The target was the RNA polymerase sigma factor SigV from Bacteroidales, or possibly one domain of it. Sigma factors direct bacterial RNA polymerase to promoters. The site was a helical surface bearing hydrophobic, acidic and basic side chains.

Target sequence: MDINTKIFREHFLQYYRPLCLFALHYLKDIDDAEDTVQDCFMELWRRKNRGVDTSGLKSYLYAMVRNRCIDILKKDSLIDSNLQPSDLEEILSDEECEEWAYDEARIWTAIDSLPEKCREVFLLAKKEGLKYEEIAVRMGISVHTVKNQMSKAIKTVKAGVKKVYLFFFG

The binder was a 117-residue nanobody, numbered sequentially rather than by an antibody scheme.

Starting sequence: EVQLVESGGGLVQPGGSLRLSCVGSGRSLSNYVTGWYRQAPGQEPEFLARIRRSGRLRYADSVKGRFTISRDLAKSTVYLQMDYLKPEDTAVYYCNAFNFDEIEEAWGQGTQVTVSS

Backbone model:
Amino acid sequence: MDINTKIFREHFLQYYRPLCLFALHYLKDIDDAEDTVQDCFMELWRRKNRGVDTSGLKSYLYAMVRNRCIDILKKDSLIDSNLQPSDLEEILSDEECEEWAYDEARIWTAIDSLPEKCREVFLLAKKEGLKYEEIAVRMGISVHTVKNQMSKAIKTVKAGVKKVYLFFFG
Amino acid sequence: EVQLVESGGGLVQPGGSLRLSCVGSGRSLSNYVTGWYRQAPGQEPEFLARIRRSGRLRYADSVKGRFTISRDLAKSTVYLQMDYLKPEDTAVYYCNAFNFDEIEEAWGQGTQVTVSS
Repeated sequence: MDINTKIFREHFLQYYRPLCLFALHYLKDIDDAEDTVQDCFMELWRRKNRGVDTSGLKSYLYAMVRNRCIDILKKDSLIDSNLQPSDLEEILSDEECEEWAYDEARIWTAIDSLPEKCREVFLLAKKEGLKYEEIAVRMGISVHTVKNQMSKAIKTVKAGVKKVYLFFFG
Repeated sequence: EVQLVESGGGLVQPGGSLRLSCVGSGRSLSNYVTGWYRQAPGQEPEFLARIRRSGRLRYADSVKGRFTISRDLAKSTVYLQMDYLKPEDTAVYYCNAFNFDEIEEAWGQGTQVTVSS
């Protein structure tokens, strides 16, 4: 890989914040997320002359951040998912794993970008398994409002990544 | 381009303290992420501590509670205060700075710290 300063700067400016949000989903600590992403960019810079293919550098960065986050979580035994990184590596090629990591980041970015009430409805339904009537009571809103918020959330989150959405939330 | 020079290493008894200094020249350190690493013979380099541009601090678990990173931007200096030193802390200690705006990384030459009776 022969990454010049211009290519590095462009990718840093474009992807630093999205990568931090992606890492934050795993690590649940903004300082840890920023530290991890900065480490990944510093490592990319240190490897600039080491023959890494510059095509798909976005996907490469997402895979690097994902792998570091998962290594941290394995050490701490904090992963609570039916899909583990090793399972993906058994099923997918290296390039497919990079695209999967990018699509996973898009889902979590979409969830984090939902309005607060909309996000709460989605997570109560999909992560905690509450029925719409239970959500309505807990949040002090009508069941009609729950349904509307849920429809909006699903539409937003599924946009462009339907296969990955169905795998995680399905 | 920033140049980094470490100082303050030396021989110290177990339980003792040392304060390492890293002086930057050529540019202000205000726009750099700065930190400390160490490397013992035959080992891979180990991250110890970092101070981000904002002043936010990060420590490796192996040194948390014993080492303190700080900086004095007016003096272009980054410090590593090392307390309760152990023989396992024996290594060459390196200062590092990275500027994400200029895409520049600098390393100091290293300073030897030896913890022994």

All structures here, and all gains, losses and neutral effects, were estimated by computation rather than measured.

In the starting model, the binder's CDR2 loop formed salt bridges with target aspartates: Arg50 with Asp35 and Asp39, Arg52 and Arg56 with Asp31, and Arg58 with Asp32 and Asp35. In CDR3, Phe98, Phe100 and Ile103 covered a largely hydrophobic target patch including Phe8, Phe12, Met42 and Trp45, flanked by binder Asp101 and Glu105. Each mutant was made from, and compared with, the best design so far, called the reference.

The mutant p.Phe100Ile/p.Asp101Glu was predicted to be very harmful. In the reference, binder Phe100 lay against target Phe12, Gln38 and Met42, while Asp101 made a backbone hydrogen bond to target Arg9. The mutant could not be placed reliably on the target. Branched isoleucine may have been a poor replacement for a flat ring, but the lengthened acid at 101 could also have contributed.

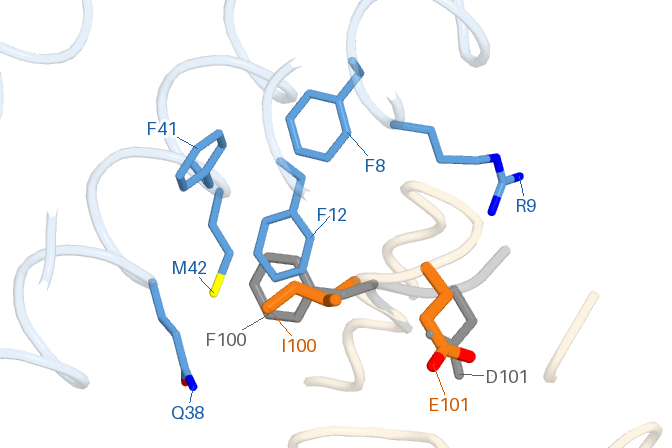
The p.Phe100Ile/p.Asp101Glu mutant laid onto the reference pose near target Arg9, Phe12, Gln38 and Met42, with old side chains gray, new ones orange and target residues blue. Dashes in these pictures mark polar contacts in a single prediction; some don't hold up in repeat predictions, and the text doesn't count them.

With p.Phe100Asp, predicted affinity fell sharply. Again no dependable binding arrangement emerged, and this time position 100 alone had changed. Aspartate offers little nonpolar surface and is costly to remove from water, so it probably could not take over the ring's place against target Phe12 and Met42.

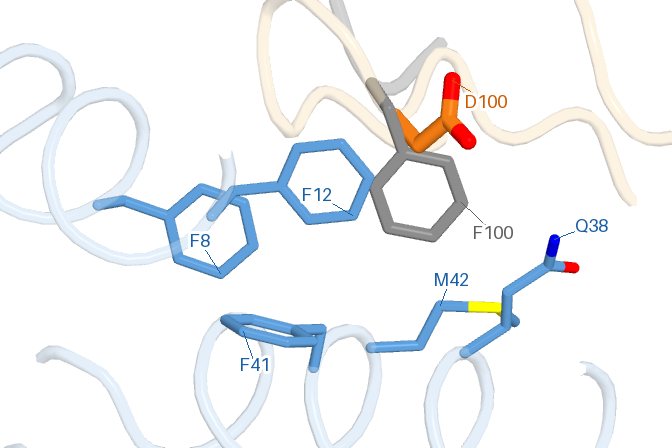
The p.Phe100Asp mutant superimposed on the reference pose, with target Phe8, Phe12, Gln38, Phe41 and Met42.

For p.Arg56Leu/p.Glu105Lys, predicted binding was greatly reduced. Binder Arg56 had paired with target Asp31, and Glu105 had rested on target Trp45 while pairing with Arg46. Leucine cannot form a salt bridge, and lysine would bring a positive charge toward Arg46. Either could explain why the mutant's position on the target was uncertain.

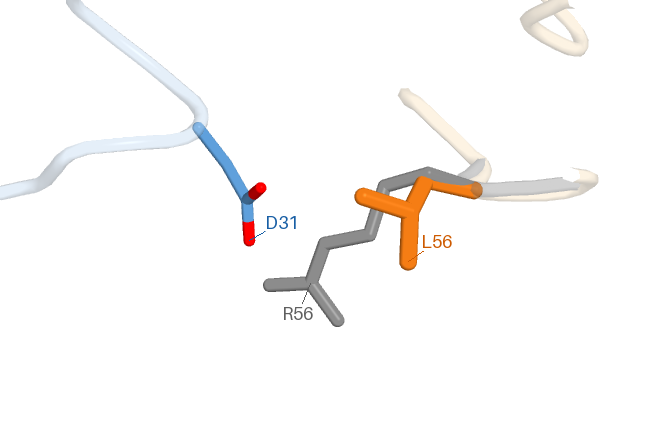
The p.Arg56Leu substitution laid onto the reference pose beside target Asp31.

The combination p.Val33Phe/p.Asp101Asn was predicted to be harmful. In CDR1, Val33 had only grazed target Gln38, whereas phenylalanine packed against it. In CDR3, Asn101 lost the backbone hydrogen bond to target Arg9 and kept only marginal contact. That loss may have outweighed the new packing, or the larger ring may have been unwelcome itself.

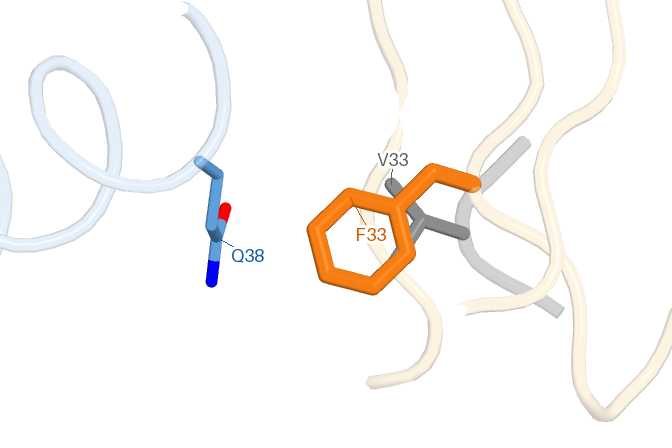
The p.Val33Phe substitution beside target Gln38.

Predicted affinity fell with p.Arg58Ser/p.Phe100Tyr. Serine gave up binder Arg58's salt bridges to target Asp32 and Asp35. Tyr100 still met Phe12 and Gln38 and hydrogen-bonded to the Gln38 backbone, but no longer packed against Met42, and binder Phe98 lost target Phe8. Accommodating the hydroxyl may have disturbed the hydrophobic packing, although this mutant could not separate the two substitutions.

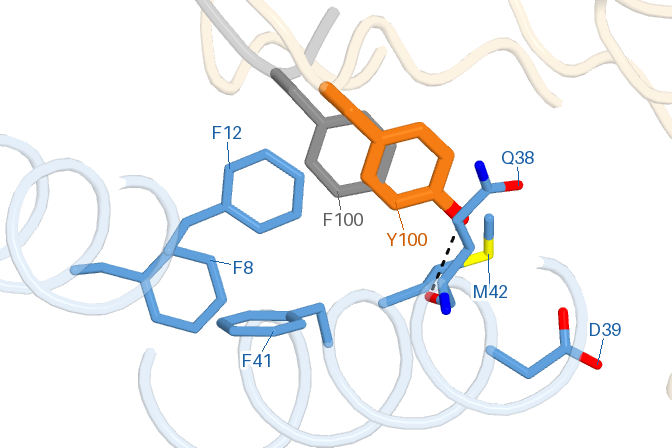
The p.Phe100Tyr substitution among target Phe8, Phe12, Gln38, Asp39, Phe41 and Met42.

On its own, p.Glu105Ala was predicted to be severely harmful. Alanine has no carboxylate to pair with target Arg46 and little side chain to lay against Trp45, and the model settled on no trustworthy complex. Since no opposing charge had been introduced, simply losing glutamate's interactions seemed enough to undermine the interface.

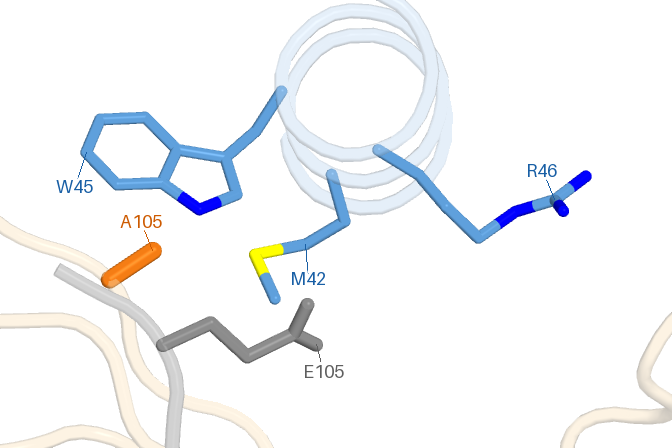
The p.Glu105Ala substitution with target Met42, Trp45 and Arg46.

The substitution p.Arg50Pro left predicted binding essentially unchanged, and the reference was kept. Proline abandoned the salt bridges to target Asp35 and Asp39, and binder Arg56 also lost its bridge to Asp31. However, new packing appeared between binder Ser54 and target Asp31, Arg58 and target Ile72, and Phe100 and target Phe41. These gains may have offset the lost ion pairs.

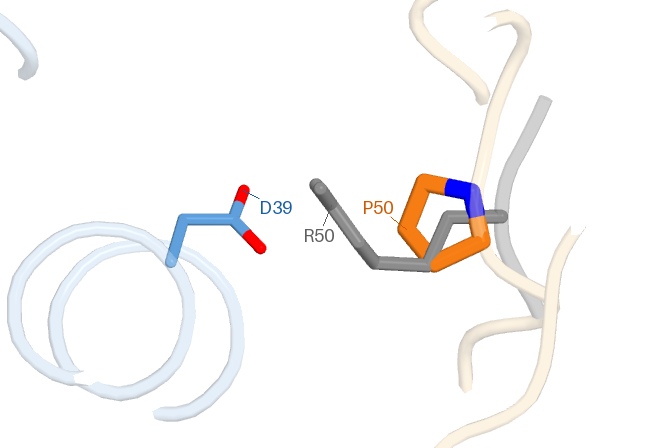
The p.Arg50Pro substitution near target Asp39, with the earlier binder laid onto the new pose.

With p.Arg58Tyr/p.Asp101Leu, predicted binding was reduced. The substitutions removed the binder's positive charge facing target Asp32 and Asp35 and its negative charge near Arg9. Bulky, uncharged side chains may have suited these charged surroundings poorly, but the modelled complex was too uncertain to show new contacts or single out either change.

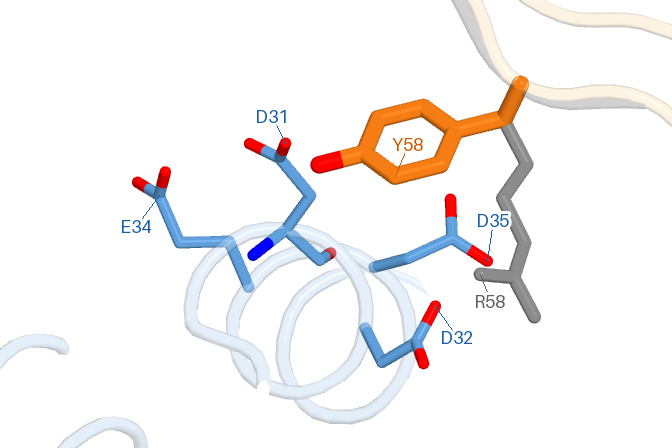
The p.Arg58Tyr substitution superimposed on the reference pose, with target Asp31, Asp32, Glu34 and Asp35.

The mutant p.Arg52Ser was predicted to be harmless, though it offered no advantage and was not kept. Serine lost the salt bridge to target Asp31 and only brushed Asp35 and Gln38, while binder Glu105 gained a hydrogen bond to target Trp45. In this reference Arg56 also paired with Asp31, which may have made Arg52 dispensable.

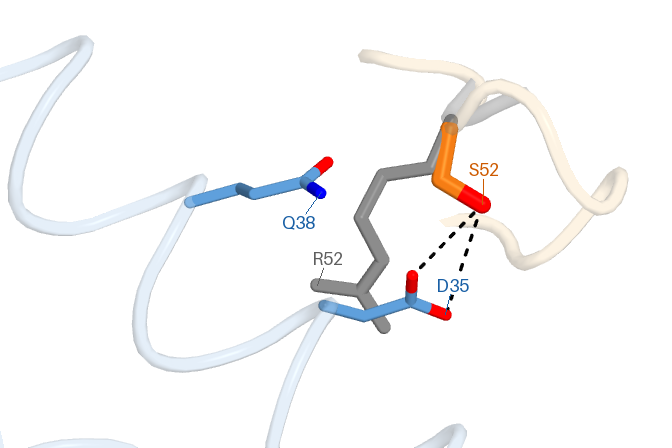
The p.Arg52Ser substitution near target Asp35 and Gln38, with the earlier binder laid onto the new pose.

Predicted affinity rose with p.Glu105Asp, which became the reference. Aspartate kept the packing against target Trp45 and the salt bridge to Arg46, losing only glutamate's packing against Arg46. One methylene shorter, it may have held the same charge in place with less flexibility to surrender on binding, although the contacts alone did not explain the gain. In this model the binder's CDR2 arginines also had different partners: Arg56 reached target Asp31, Asp32 and Asp35, and Arg58 paired with Asp39.

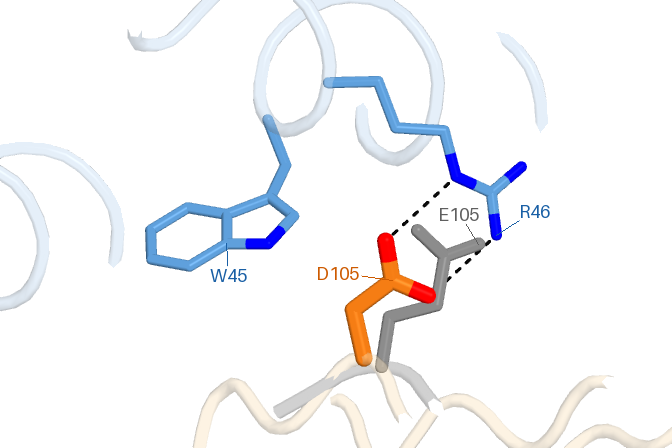
The p.Glu105Asp substitution beside target Trp45 and Arg46.

The substitution p.Arg56Lys was predicted to be harmful. Lysine kept the salt bridge to target Asp32 but lost Asp31 and Asp35. Arginine's broad guanidinium group can engage several carboxylates at once, whereas lysine ends in a compact ammonium group. The shape of the charge therefore seemed to matter, as well as its sign.

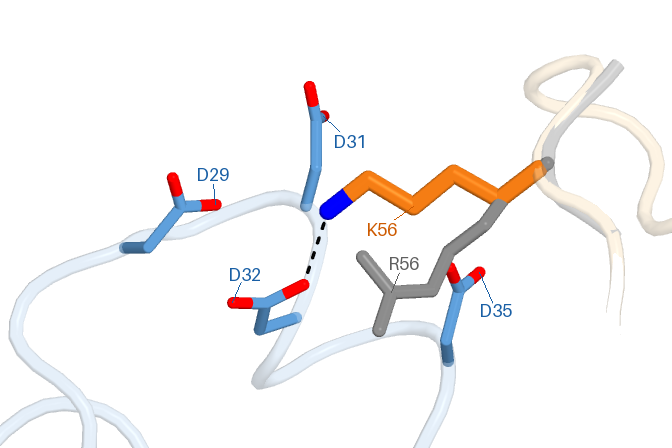
The p.Arg56Lys substitution with target Asp29, Asp31, Asp32 and Asp35, the earlier binder laid onto the new pose.

Made alone, p.Arg58Ser improved predicted binding and was carried forward. The salt bridge to target Asp39 disappeared, and serine made no lasting contact, but binder Val33 now packed against target Met42. Removing a long side chain from an arginine-rich loop may have eased crowding or repulsion. This cast suspicion on Tyr100 in the earlier double mutant, although that had been built on a different reference.

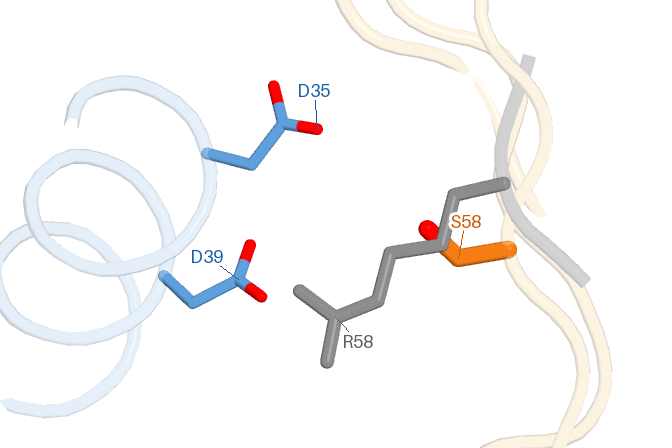
The p.Arg58Ser substitution with target Asp35 and Asp39.

The pair p.Arg53Val/p.Glu102Pro was predicted to be helpful and became the new reference. Binder position 53 had no persistent target contact before or after, and proline lost Glu102's faint contact with target Arg9. The main changes lay nearby: binder Phe100 gained target Phe41, Asp101 exchanged its backbone hydrogen bond to Arg9 for packing and a salt bridge, and Phe98 lost target Phe8. Proline restricts the backbone and may have shaped CDR3 favorably, but neither substitution was tested alone.

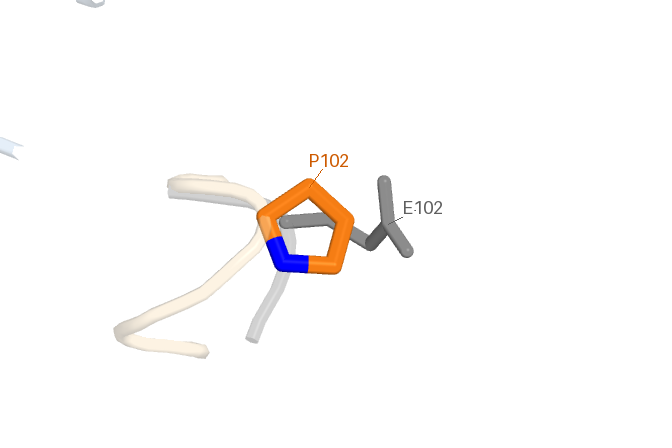
The p.Glu102Pro substitution, with no target residue near enough to be drawn.

With p.Arg52Ala, predicted affinity fell steeply. By now binder Arg52 formed salt bridges with target Asp35 and Asp39, packed against Asp35 and hydrogen-bonded to its backbone. Alanine made only glancing contact with Asp35 and Gln38, and new packing of binder Arg56 on Asp35 evidently did not compensate. Serine had been tolerated here earlier, so Arg52 had probably become important as its partners changed and Arg58 was removed, though alanine and serine were never compared on the same reference.

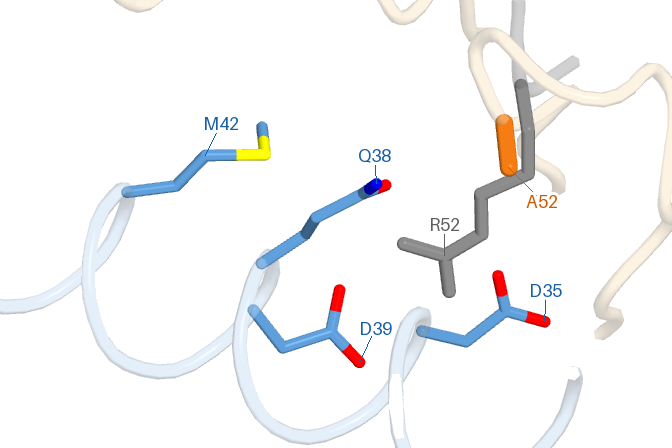
The p.Arg52Ala substitution with target Asp35, Gln38, Asp39 and Met42.

Predicted binding was strongly reduced by p.Asp105Tyr. Tyrosine still lay against target Trp45 but could not form the salt bridge to Arg46. The binder shifted on the target, losing the hydrogen bond from its framework Tyr37 to Arg46 and the packing of its Arg50 on Met42. Contact with Trp45 was apparently insufficient without the negative charge.

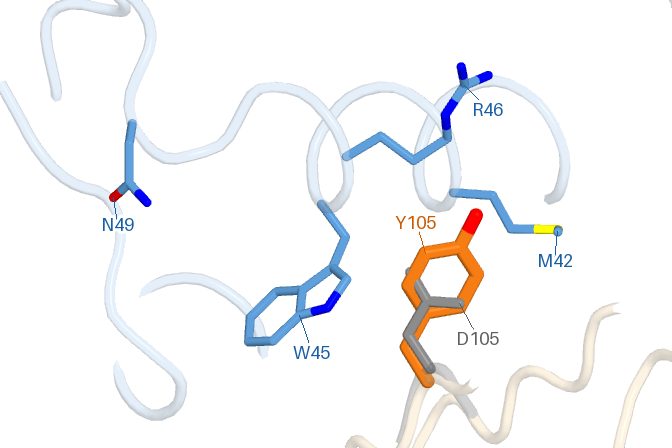
The p.Asp105Tyr substitution with target Met42, Trp45, Arg46 and Asn49.

The mutant p.Phe100Trp was predicted to be very harmful. Tryptophan retained contact with target Phe12, Gln38, Phe41 and Met42 and added Phe8, while binder Asp101 lost its packing against target Arg9. These changes did not readily explain so large a drop. The bigger ring may have strained the loop, and touching more of the target was no guarantee of a better fit.

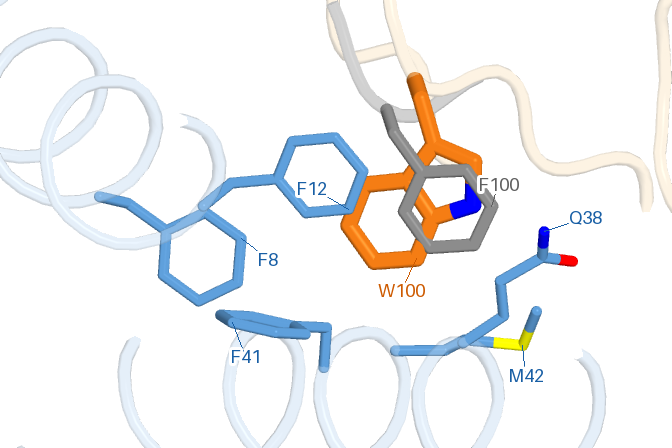
The p.Phe100Trp substitution among target Phe8, Phe12, Gln38, Phe41 and Met42.

For p.Asp105Arg, the fall in predicted affinity was large. Arginine packed against target Trp45 but lost the salt bridge to Arg46 and brought its positive charge near target Lys48. Binder Tyr37 and Asn96 both lost their hydrogen bonds to Arg46. As with tyrosine, removing the acid seemed to unsettle the surrounding polar network.

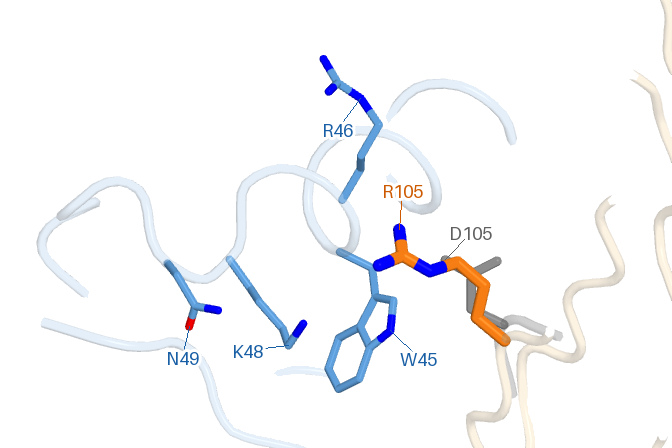
The p.Asp105Arg substitution with target Trp45, Arg46, Lys48 and Asn49.

The best design overall was p.Arg53Val/p.Arg58Ser/p.Glu102Pro/p.Glu105Asp. Its predicted binding was greatly improved over the start, and its interface was modelled with confidence.

Final sequence: EVQLVESGGGLVQPGGSLRLSCVGSGRSLSNYVTGWYRQAPGQEPEFLARIRVSGRLSYADSVKGRFTISRDLAKSTVYLQMDYLKPEDTAVYYCNAFNFDPIEDAWGQGTQVTVSS

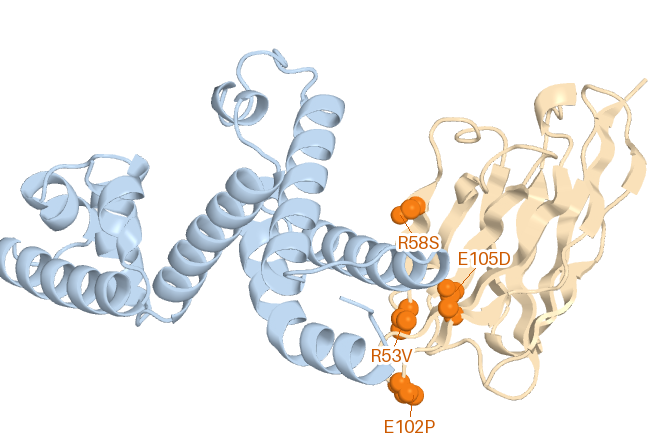
The whole final complex, with the target pale blue, the binder pale orange and side chains that differ from the start as orange spheres.

Taken together, the predictions favored a hydrophobic center flanked by matched charges. At the center, binder Phe100 covered target Phe12, Gln38, Phe41 and Met42, supported by Phe98, Ile103 and Val33, whose roles rested mainly on their modelled contacts. On the basic side, the predictions favored an acid at binder 105, preferably aspartate, facing target Arg46 alongside binder Tyr37 and Asn96. Binder Asp101 paired with target Arg9, though it was never varied alone, and framework Asp61 paired with target Lys75.

Facing target Asp31, Asp32, Asp35 and Asp39, the predictions favored arginines at binder 52 and 56 in the final design, a small serine at 58, and valine at 53 together with proline at 102. Not every salt bridge was needed, since Arg50 had been replaceable in the starting design. The changes to avoid were neutral or positive side chains at 105, lysine at 56, alanine at 52 in the final arrangement, and a charged or oversized replacement for Phe100.